# An antibody Fv against a YdhG-like domain-containing protein

Our target is a YdhG-like domain-containing protein from unclassified Parcubacteria.

Target sequence: MAEPKTKVTKASVEKFLSGIKDAQKREDCTAISKMMEKAIKSKTEMWGASIVGFGRRTYTYANGKEGEWMVIGFAPRKQNIALYGLKVFTMTTAGLQEKKGENDFLLKLGKYKEGGGCLYINRLSDIDTKELEKITKLAVSRNK

Starting Fv, with the heavy and light chains each numbered sequentially: VH: EVQLQQSGAELVKPGASVKLSCTASGFDSIFFYIHWVKQRPEQGLEWIGRIFIFLGTVKYDPKFQGKATITADTSSNTAYLQLSSLTSEDTAVYYCARNLFLDYWGQGTTLTVSS VL: DIVLTQSQKFMSTSVGDRVSVTCKASQNVSYYLAWYQQKPGQSPKALIYSAKNRHSGVPDRFTGSGSGTDFTLTISNVQSEDLAEYFCQQYDSVIWTFGGGTKLEIK

This is the structural model for those sequences.
Amino acid sequence: MAEPKTKVTKASVEKFLSGIKDAQKREDCTAISKMMEKAIKSKTEMWGASIVGFGRRTYTYANGKEGEWMVIGFAPRKQNIALYGLKVFTMTTAGLQEKKGENDFLLKLGKYKEGGGCLYINRLSDIDTKELEKITKLAVSRNK
Amino acid sequence: EVQLQQSGAELVKPGASVKLSCTASGFDSIFFYIHWVKQRPEQGLEWIGRIFIFLGTVKYDPKFQGKATITADTSSNTAYLQLSSLTSEDTAVYYCARNLFLDYWGQGTTLTVSS
Amino acid sequence: DIVLTQSQKFMSTSVGDRVSVTCKASQNVSYYLAWYQQKPGQSPKALIYSAKNRHSGVPDRFTGSGSGTDFTLTISNVQSEDLAEYFCQQYDSVIWTFGGGTKLEIK
């Protein structure tokens, strides 16, 4: 993994969520925030300007240095919502690698797209929230 | 284990209103959707709308706005469908179903609108 | 609204036959199409999600295929208990729609 530019901040998560102008996105992000908070029971922190992160984990970056990243999280985007930490992958010298079948639990999630280590959803009602809760709990368990 | 229990059959007069219920049990999540579906004889299935139980937020098919009102009681995991200004076109079986894949259905509630 | 058309309202077949139920969408819904079975006097039961994936407990003789606008539910080796009405449903849009249904009669 390349060293991320995004760092933890002291900005208020509550103010960030309430400030989301699109009502549907604000509602969806509020629900996702509560779901992730329930799953990890850890402090919620802003990472950069727009990423809501839960927990901390150590990563070894491509340059060999260690740093911190969130265990799970999300970010409202203009066209969708990015979900962090839910996919299973291995960091190699060639970048992120997924073994065949390793993420087959995503088949039941619903309507989503993938990019890098992230999932992207247009709206919460496009996914099975029961499956999202299961996937989130599994992601938290993998990082203990 | 997961069950959706719907309220009993209703016989009502035109112009009245009715409120149907759907109670979810055997599910430990607070984050779920309940969908309402109408089925008339020979007419197939029509999606009315959905409610997100956690927030009480609703989405309707536009053709049911003004006719249908979907609400919830989060403390009892119960969704409600209220139908107003009843006509013979509202005579149908009404189902509730849970979540994206609709893999849990209630038993249906028969509504008969008769003068 | 996305209209789902099941062009055959009724189909008749015999035990052991192979039958295909079609569903055409008025616009591209990708793979976000489901199939339901409704036996007489019963609630609908989910058969297929994401165009081709069987729900748990659904016999292998039920096969979903297609993407975009053209979808098919195929029942191989039809059994007497497959007497039912079959509906397609799309969940690509925020407004969900069902096909008109296809009643399968077994002789």

Every structure and binding effect we discuss is computed rather than measured.

## Step 1: heavy Ser29→Lys and light Tyr49→Glu

We begin with a substitution on each chain. Heavy Ser29, in CDR-H1, hydrogen bonds to the target's Glu133 and becomes lysine. Light Tyr49, a framework residue resting against the target's Lys108, becomes glutamate.

This binder is predicted to be far looser than the starting design, our reference. It has no reliable placement on the target, so we have no new contacts to read. On paper, each new charge faces an opposite one, but a salt bridge also needs the right reach and direction. We cannot divide the blame from this step alone, and we keep neither substitution.

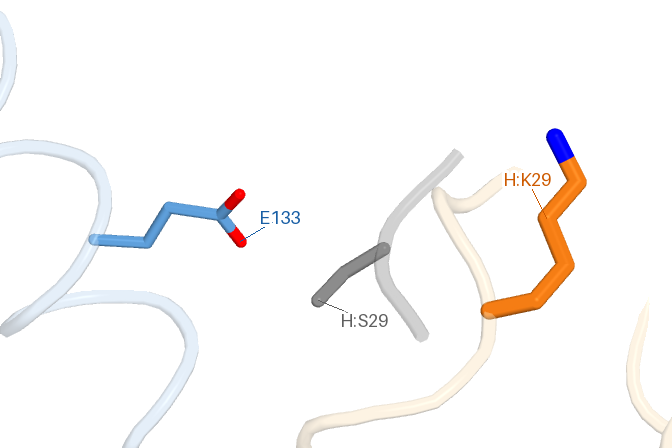
Heavy Ser29→Lys beside target Glu133, with the old side chain in gray, the new one in orange and the target in blue. Here and below, any dashes link polar atoms that lie close in one sampled model; only those that persist from model to model count as bonds in the text.

## Step 2: heavy Phe101→Asn

In CDR-H3, the ring of heavy Phe101 lies against the target's Lys108. We exchange it for a small, polar asparagine.

The computed verdict is that this destabilizes binding. Asparagine only grazes the target's Lys108 and Asp128. Remember that lysine carries a long hydrocarbon stem beneath its charge: a ring can cover that stem, and a short amide probably cannot. Phenylalanine stays in the reference.

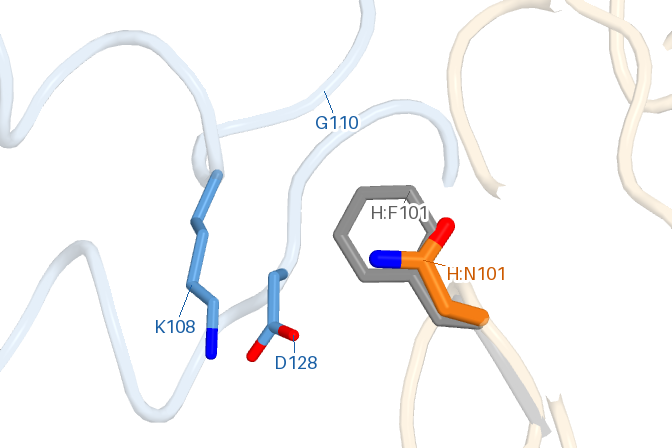
Heavy Phe101→Asn with target Lys108, Gly110 and Asp128.

## Step 3: heavy Tyr33→Arg

Heavy Tyr33, in CDR-H1, nestles against the target's Leu124, Ser125 and Thr129, and hydrogen bonds to the backbone of that serine. Here it becomes arginine.

Modelled binding after this substitution is sharply reduced, and no dependable complex emerges. Arginine can donate hydrogen bonds, but it is flexible and charged. The likely loss is a rigid ring that both fills the space and holds a hydroxyl at the target's backbone. We keep the tyrosine.

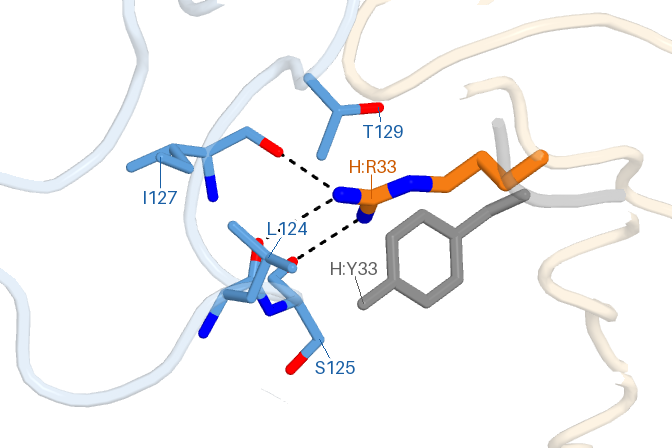
Heavy Tyr33→Arg among target Leu124, Ser125, Ile127 and Thr129.

## Step 4: heavy Ser29→Val

We return to heavy Ser29, the hydrogen-bond partner of the target's Glu133, and change it alone to valine.

The prediction is a much looser binder than the reference, with no trustworthy bound arrangement. Valine has no hydroxyl to offer the carboxylate, and its branched side chain needs more room. Either could matter, and a need for a small donor would also fit the result with lysine. Serine remains.

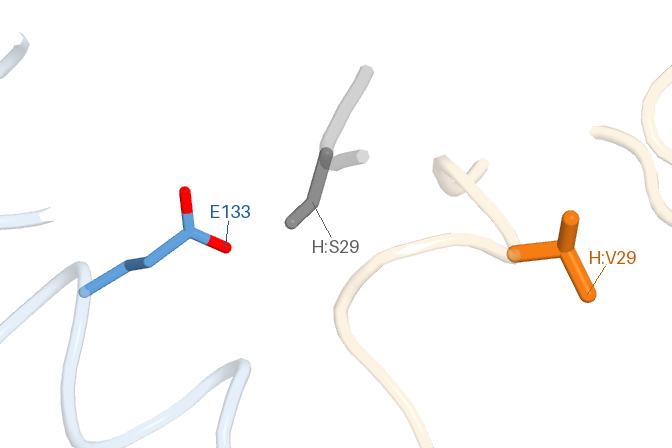
Heavy Ser29→Val near target Glu133, with the variant laid onto the earlier design's pose.

## Step 5: light Asp92→Ser

Now consider CDR-L3. Light Asp92 holds the target's Lys111 through a salt bridge and a hydrogen bond from its own backbone. We substitute serine.

This comes out as strongly destabilizing for predicted binding, and the Fv's position becomes uncertain. Serine could in principle keep the backbone bond, so the missing negative charge is the natural suspect. The reference keeps its aspartate.

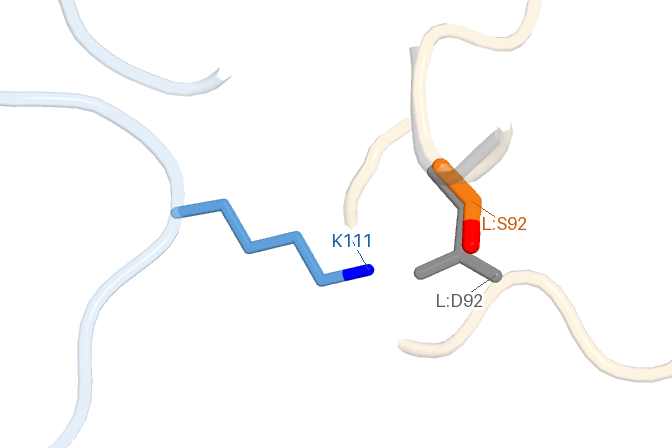
Light Asp92→Ser near target Lys111, with the variant superimposed on the earlier design's pose.

## Step 6: light Ser50→Tyr

Light Ser50, in CDR-L2, just brushes the target's Leu107. We replace it with the much larger tyrosine.

Binding is reduced, as a tentative prediction. The new ring does settle against the target's Leu107, so the contacts do not explain the loss. Crowding within the binder is one possibility. Notice that added contact need not improve a design. We stay with serine.

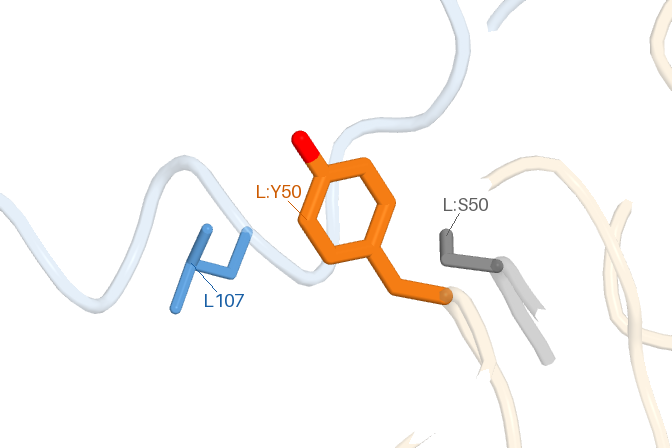
Light Ser50→Tyr beside target Leu107.

## Step 7: light Tyr32→Glu

Light Tyr32, in CDR-L1, leans on the target's Lys111. This step puts a glutamate in its place.

The modelled binder is far looser than the reference and finds no convincing way to sit on the target. That lysine already has a charge partner in light Asp92. Another acid may repel the aspartate while giving up the ring's packing surface, so we leave the tyrosine in place.

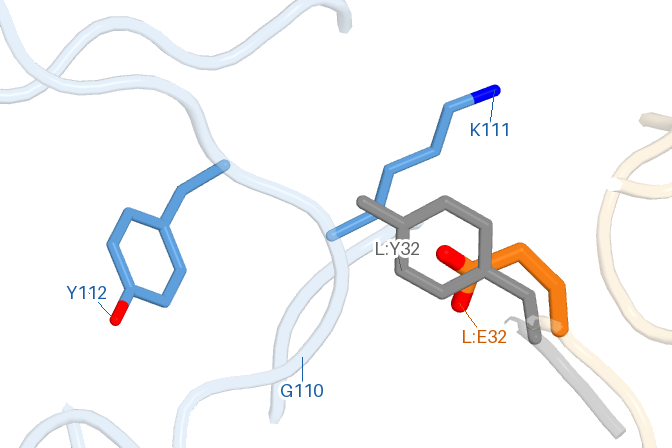
Light Tyr32→Glu with target Gly110, Lys111 and Tyr112.

## Step 8: light Val94→Gln

Back in CDR-L3, light Val94 sits against the target's Arg123. We make it glutamine, which is longer and ends in an amide.

The computed verdict here is stabilizing for binding. Glutamine preserves the packing and adds a hydrogen bond to the target's Arg123, plausibly because its amide oxygen can accept from the guanidinium group. Across the interface, the backbone of heavy Asp28 also gains a hydrogen bond to the target's Lys38, so the benefit may not be entirely local. This variant becomes the reference.

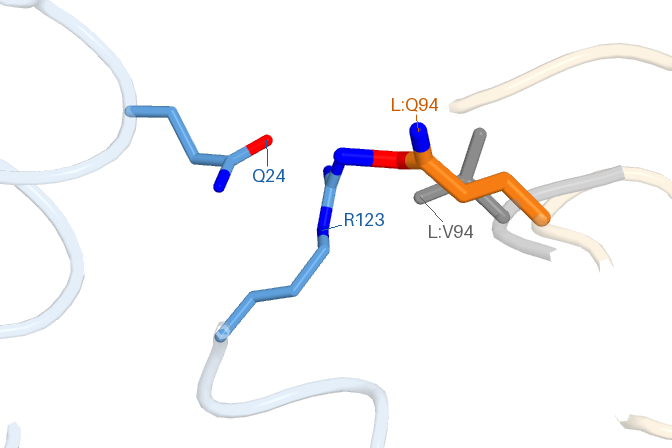
Light Val94→Gln with target Gln24 and Arg123.

## Step 9: light Tyr49→Glu

We now take light Tyr49→Glu on its own. Recall that this framework tyrosine lies against the target's Lys108.

Predicted binding falls steeply, and the complex is too uncertain to read. So this substitution is damaging even without a change at heavy position 29. As with light Tyr32, a lysine on this target seems better served by the existing ring than by an acid in its place. The reference stands.

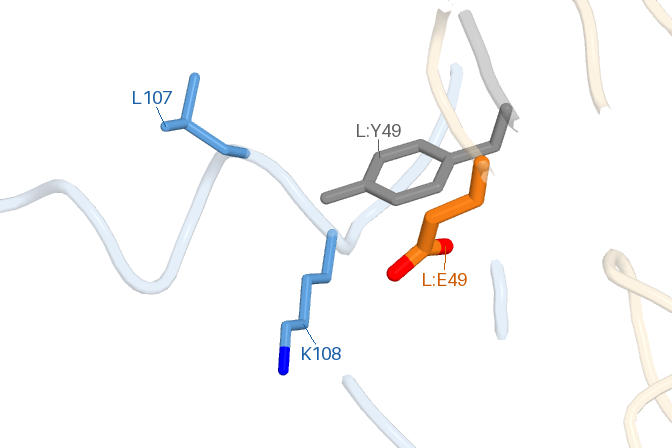
Light Tyr49→Glu beside target Leu107 and Lys108.

## Step 10: heavy Phe101→His and light Asn53→Tyr

In the current reference, heavy Phe101 contacts the target's Lys108 and Asp128, while light Asn53, in CDR-L2, has no lasting contact with the target. They become histidine and tyrosine, respectively.

This binder is predicted to be tighter than the reference. Heavy His101 retains the packing, hydrogen bonds to the backbone of target Lys108, and uses its own backbone to bond to target Asp128. Light Tyr53 reaches the target's Leu107.

Histidine may suit this spot because it offers polarity while keeping the ring that asparagine lacks. But the substitutions arrive together, so neither gets sole credit. We carry both into the new reference.

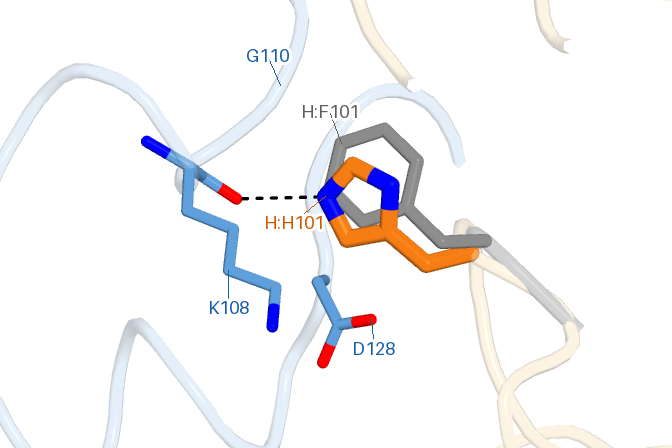
Heavy Phe101→His with target Lys108, Gly110 and Asp128.

## Step 11: heavy Leu55→Val and light Tyr53→Phe

Heavy Leu55, in CDR-H2, touches the target's Glu27 and is shortened to valine. Light Tyr53, against the target's Leu107, loses its hydroxyl to become phenylalanine.

Modelled binding after the pair is about unchanged. Both residues keep their partners. Elsewhere, heavy Phe31 trades contact with target Glu133 for target Ala31, and heavy Thr57 gains a hydrogen bond to target Glu27. The hydroxyl and the longer side chain look dispensable, although opposing effects could cancel. We retain the reference, with leucine and tyrosine.

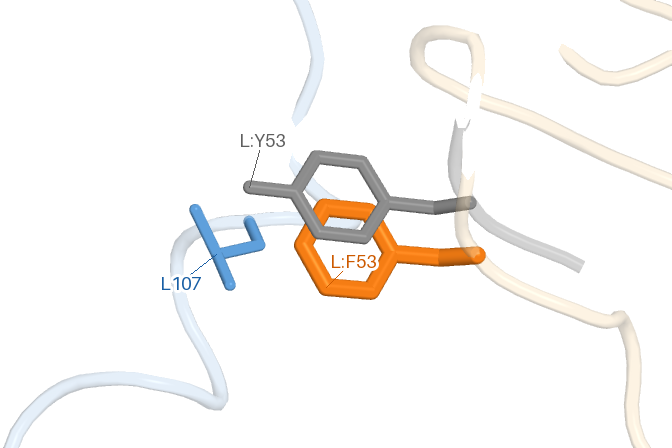
Light Tyr53→Phe beside target Leu107.

## Step 12: heavy Thr57→Tyr and heavy Asn99→His

Heavy Thr57, in CDR-H2, makes only glancing contact with the target's Glu27 and becomes tyrosine. Heavy Asn99, in CDR-H3, fits against target Asp128 and hydrogen bonds to target Thr129; it becomes histidine.

The pair is computed to be severely destabilizing for binding, leaving no credible bound structure. Both substitutions put rings where smaller polar groups sit, so crowding is plausible, as is loss of the asparagine's hydrogen bond. We cannot separate their effects, and neither goes forward.

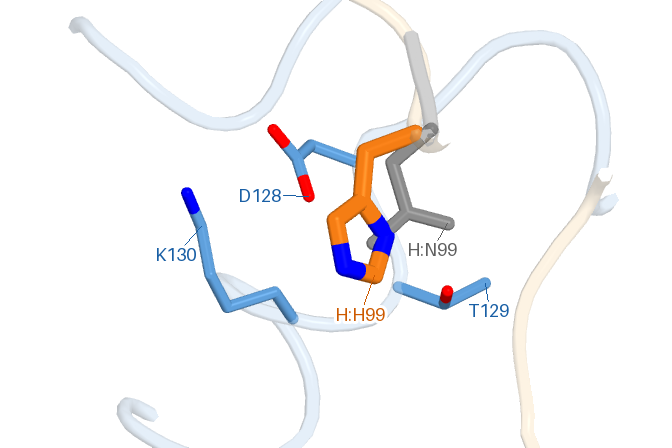
Heavy Asn99→His with target Asp128, Thr129 and Lys130.

## Step 13: heavy Tyr33→Arg and light Tyr32→Trp

Heavy Tyr33, which contacts target Ser125 and Thr129 and bonds to that serine's backbone, again becomes arginine. Alongside it, light Tyr32, on the target's Lys111, grows to tryptophan.

The expected result is a far looser binder than the reference, and its placement is unresolved. The arginine alone is very damaging in step 3 and could account for this, so we learn little about the tryptophan. Both tyrosines stay.

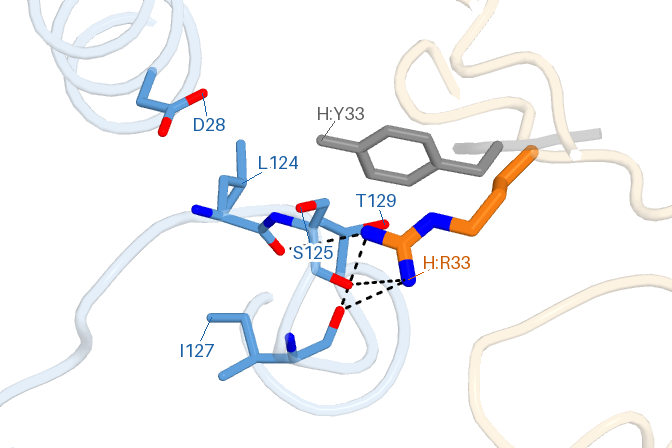
Heavy Tyr33→Arg among target Asp28, Leu124, Ser125, Ile127 and Thr129.

## Step 14: heavy Phe32→Tyr

Heavy Phe32, in CDR-H1, only skims the target's Thr129. Changing it to tyrosine adds a hydroxyl.

The verdict on predicted binding is stabilizing. Yet the tyrosine touches that threonine just as lightly, so the contacts leave the gain unexplained. The hydroxyl might help support the loop or suit a partly exposed position, but that is conjecture. We adopt this variant as the reference.

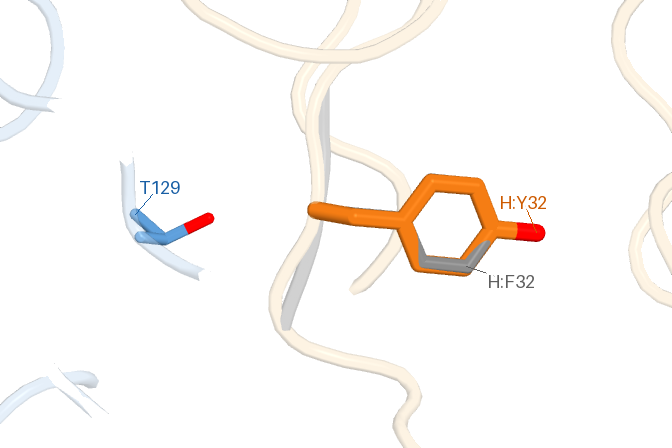
Heavy Phe32→Tyr beside target Thr129.

## Step 15: heavy Asp103→Gln

Heavy Asp103, in CDR-H3, forms a salt bridge with the target's Lys130. We substitute a neutral glutamine.

Computed binding is greatly reduced. Glutamine makes no persistent contact with the target, and although heavy Tyr104 picks up a hydrogen bond to target Lys130, other contacts disappear. Heavy Asn99 loses its bond to target Thr129, while heavy His101 loses its packing against target Lys108 and its backbone bond to target Asp128. The salt bridge probably helps position the whole loop. We keep the aspartate.

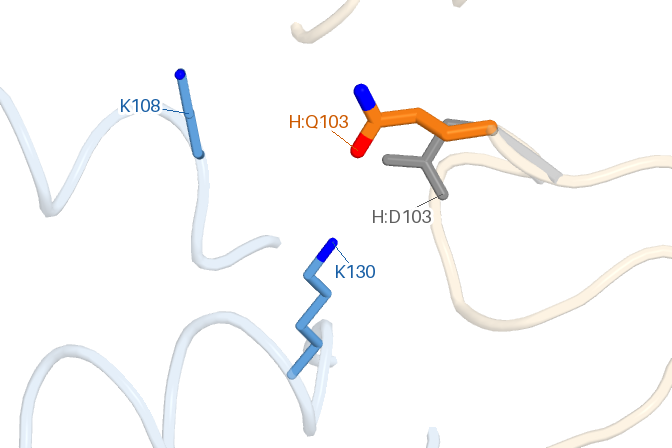
Heavy Asp103→Gln with target Lys108 and Lys130.

## What this target asks of a binder

Our best design carries heavy Phe32→Tyr, heavy Phe101→His, light Asn53→Tyr and light Val94→Gln. It is predicted to bind far better than the start, with a confidently modelled interface.

Final sequence: VH: EVQLQQSGAELVKPGASVKLSCTASGFDSIFYYIHWVKQRPEQGLEWIGRIFIFLGTVKYDPKFQGKATITADTSSNTAYLQLSSLTSEDTAVYYCARNLHLDYWGQGTTLTVSS VL: DIVLTQSQKFMSTSVGDRVSVTCKASQNVSYYLAWYQQKPGQSPKALIYSAKYRHSGVPDRFTGSGSGTDFTLTISNVQSEDLAEYFCQQYDSQIWTFGGGTKLEIK

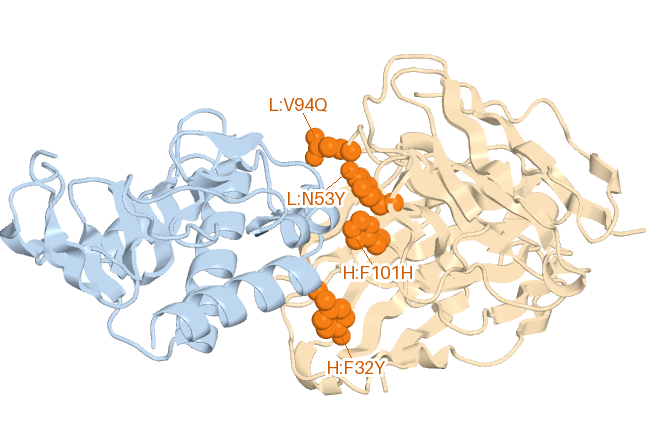
The whole final complex, with the target in pale blue, the binder in pale orange and the side chains that differ from the start as orange spheres.

The predictions favor acids at heavy 103 and light 92, paired with the target's Lys130 and Lys111. They also favor rings against lysines: light Tyr32 on target Lys111, and light Tyr49 and heavy His101 on target Lys108. The histidine is favored together with an aromatic at light 53, over target Leu107.

Along the target's stretch from Leu124 to Glu133, they favor tyrosine at heavy 33 and a small hydrogen-bond donor at heavy 29, with heavy Asn99 retained. Glutamine suits light 94, opposite target Arg123, and tyrosine is preferred at heavy 32 for unclear reasons. Heavy Phe31, Phe52, Phe54 and Leu100 supply further packing, and heavy Arg50 bonds to target Ser125, though no step tests them.

The predictions argue against trading interface tyrosines for charged residues, neutralizing the salt bridges, shrinking heavy 101 to asparagine, or placing a bulky ring at light 50. What they favor most clearly is keeping the existing packing and charge pairs, and building hydrogen bonds around them.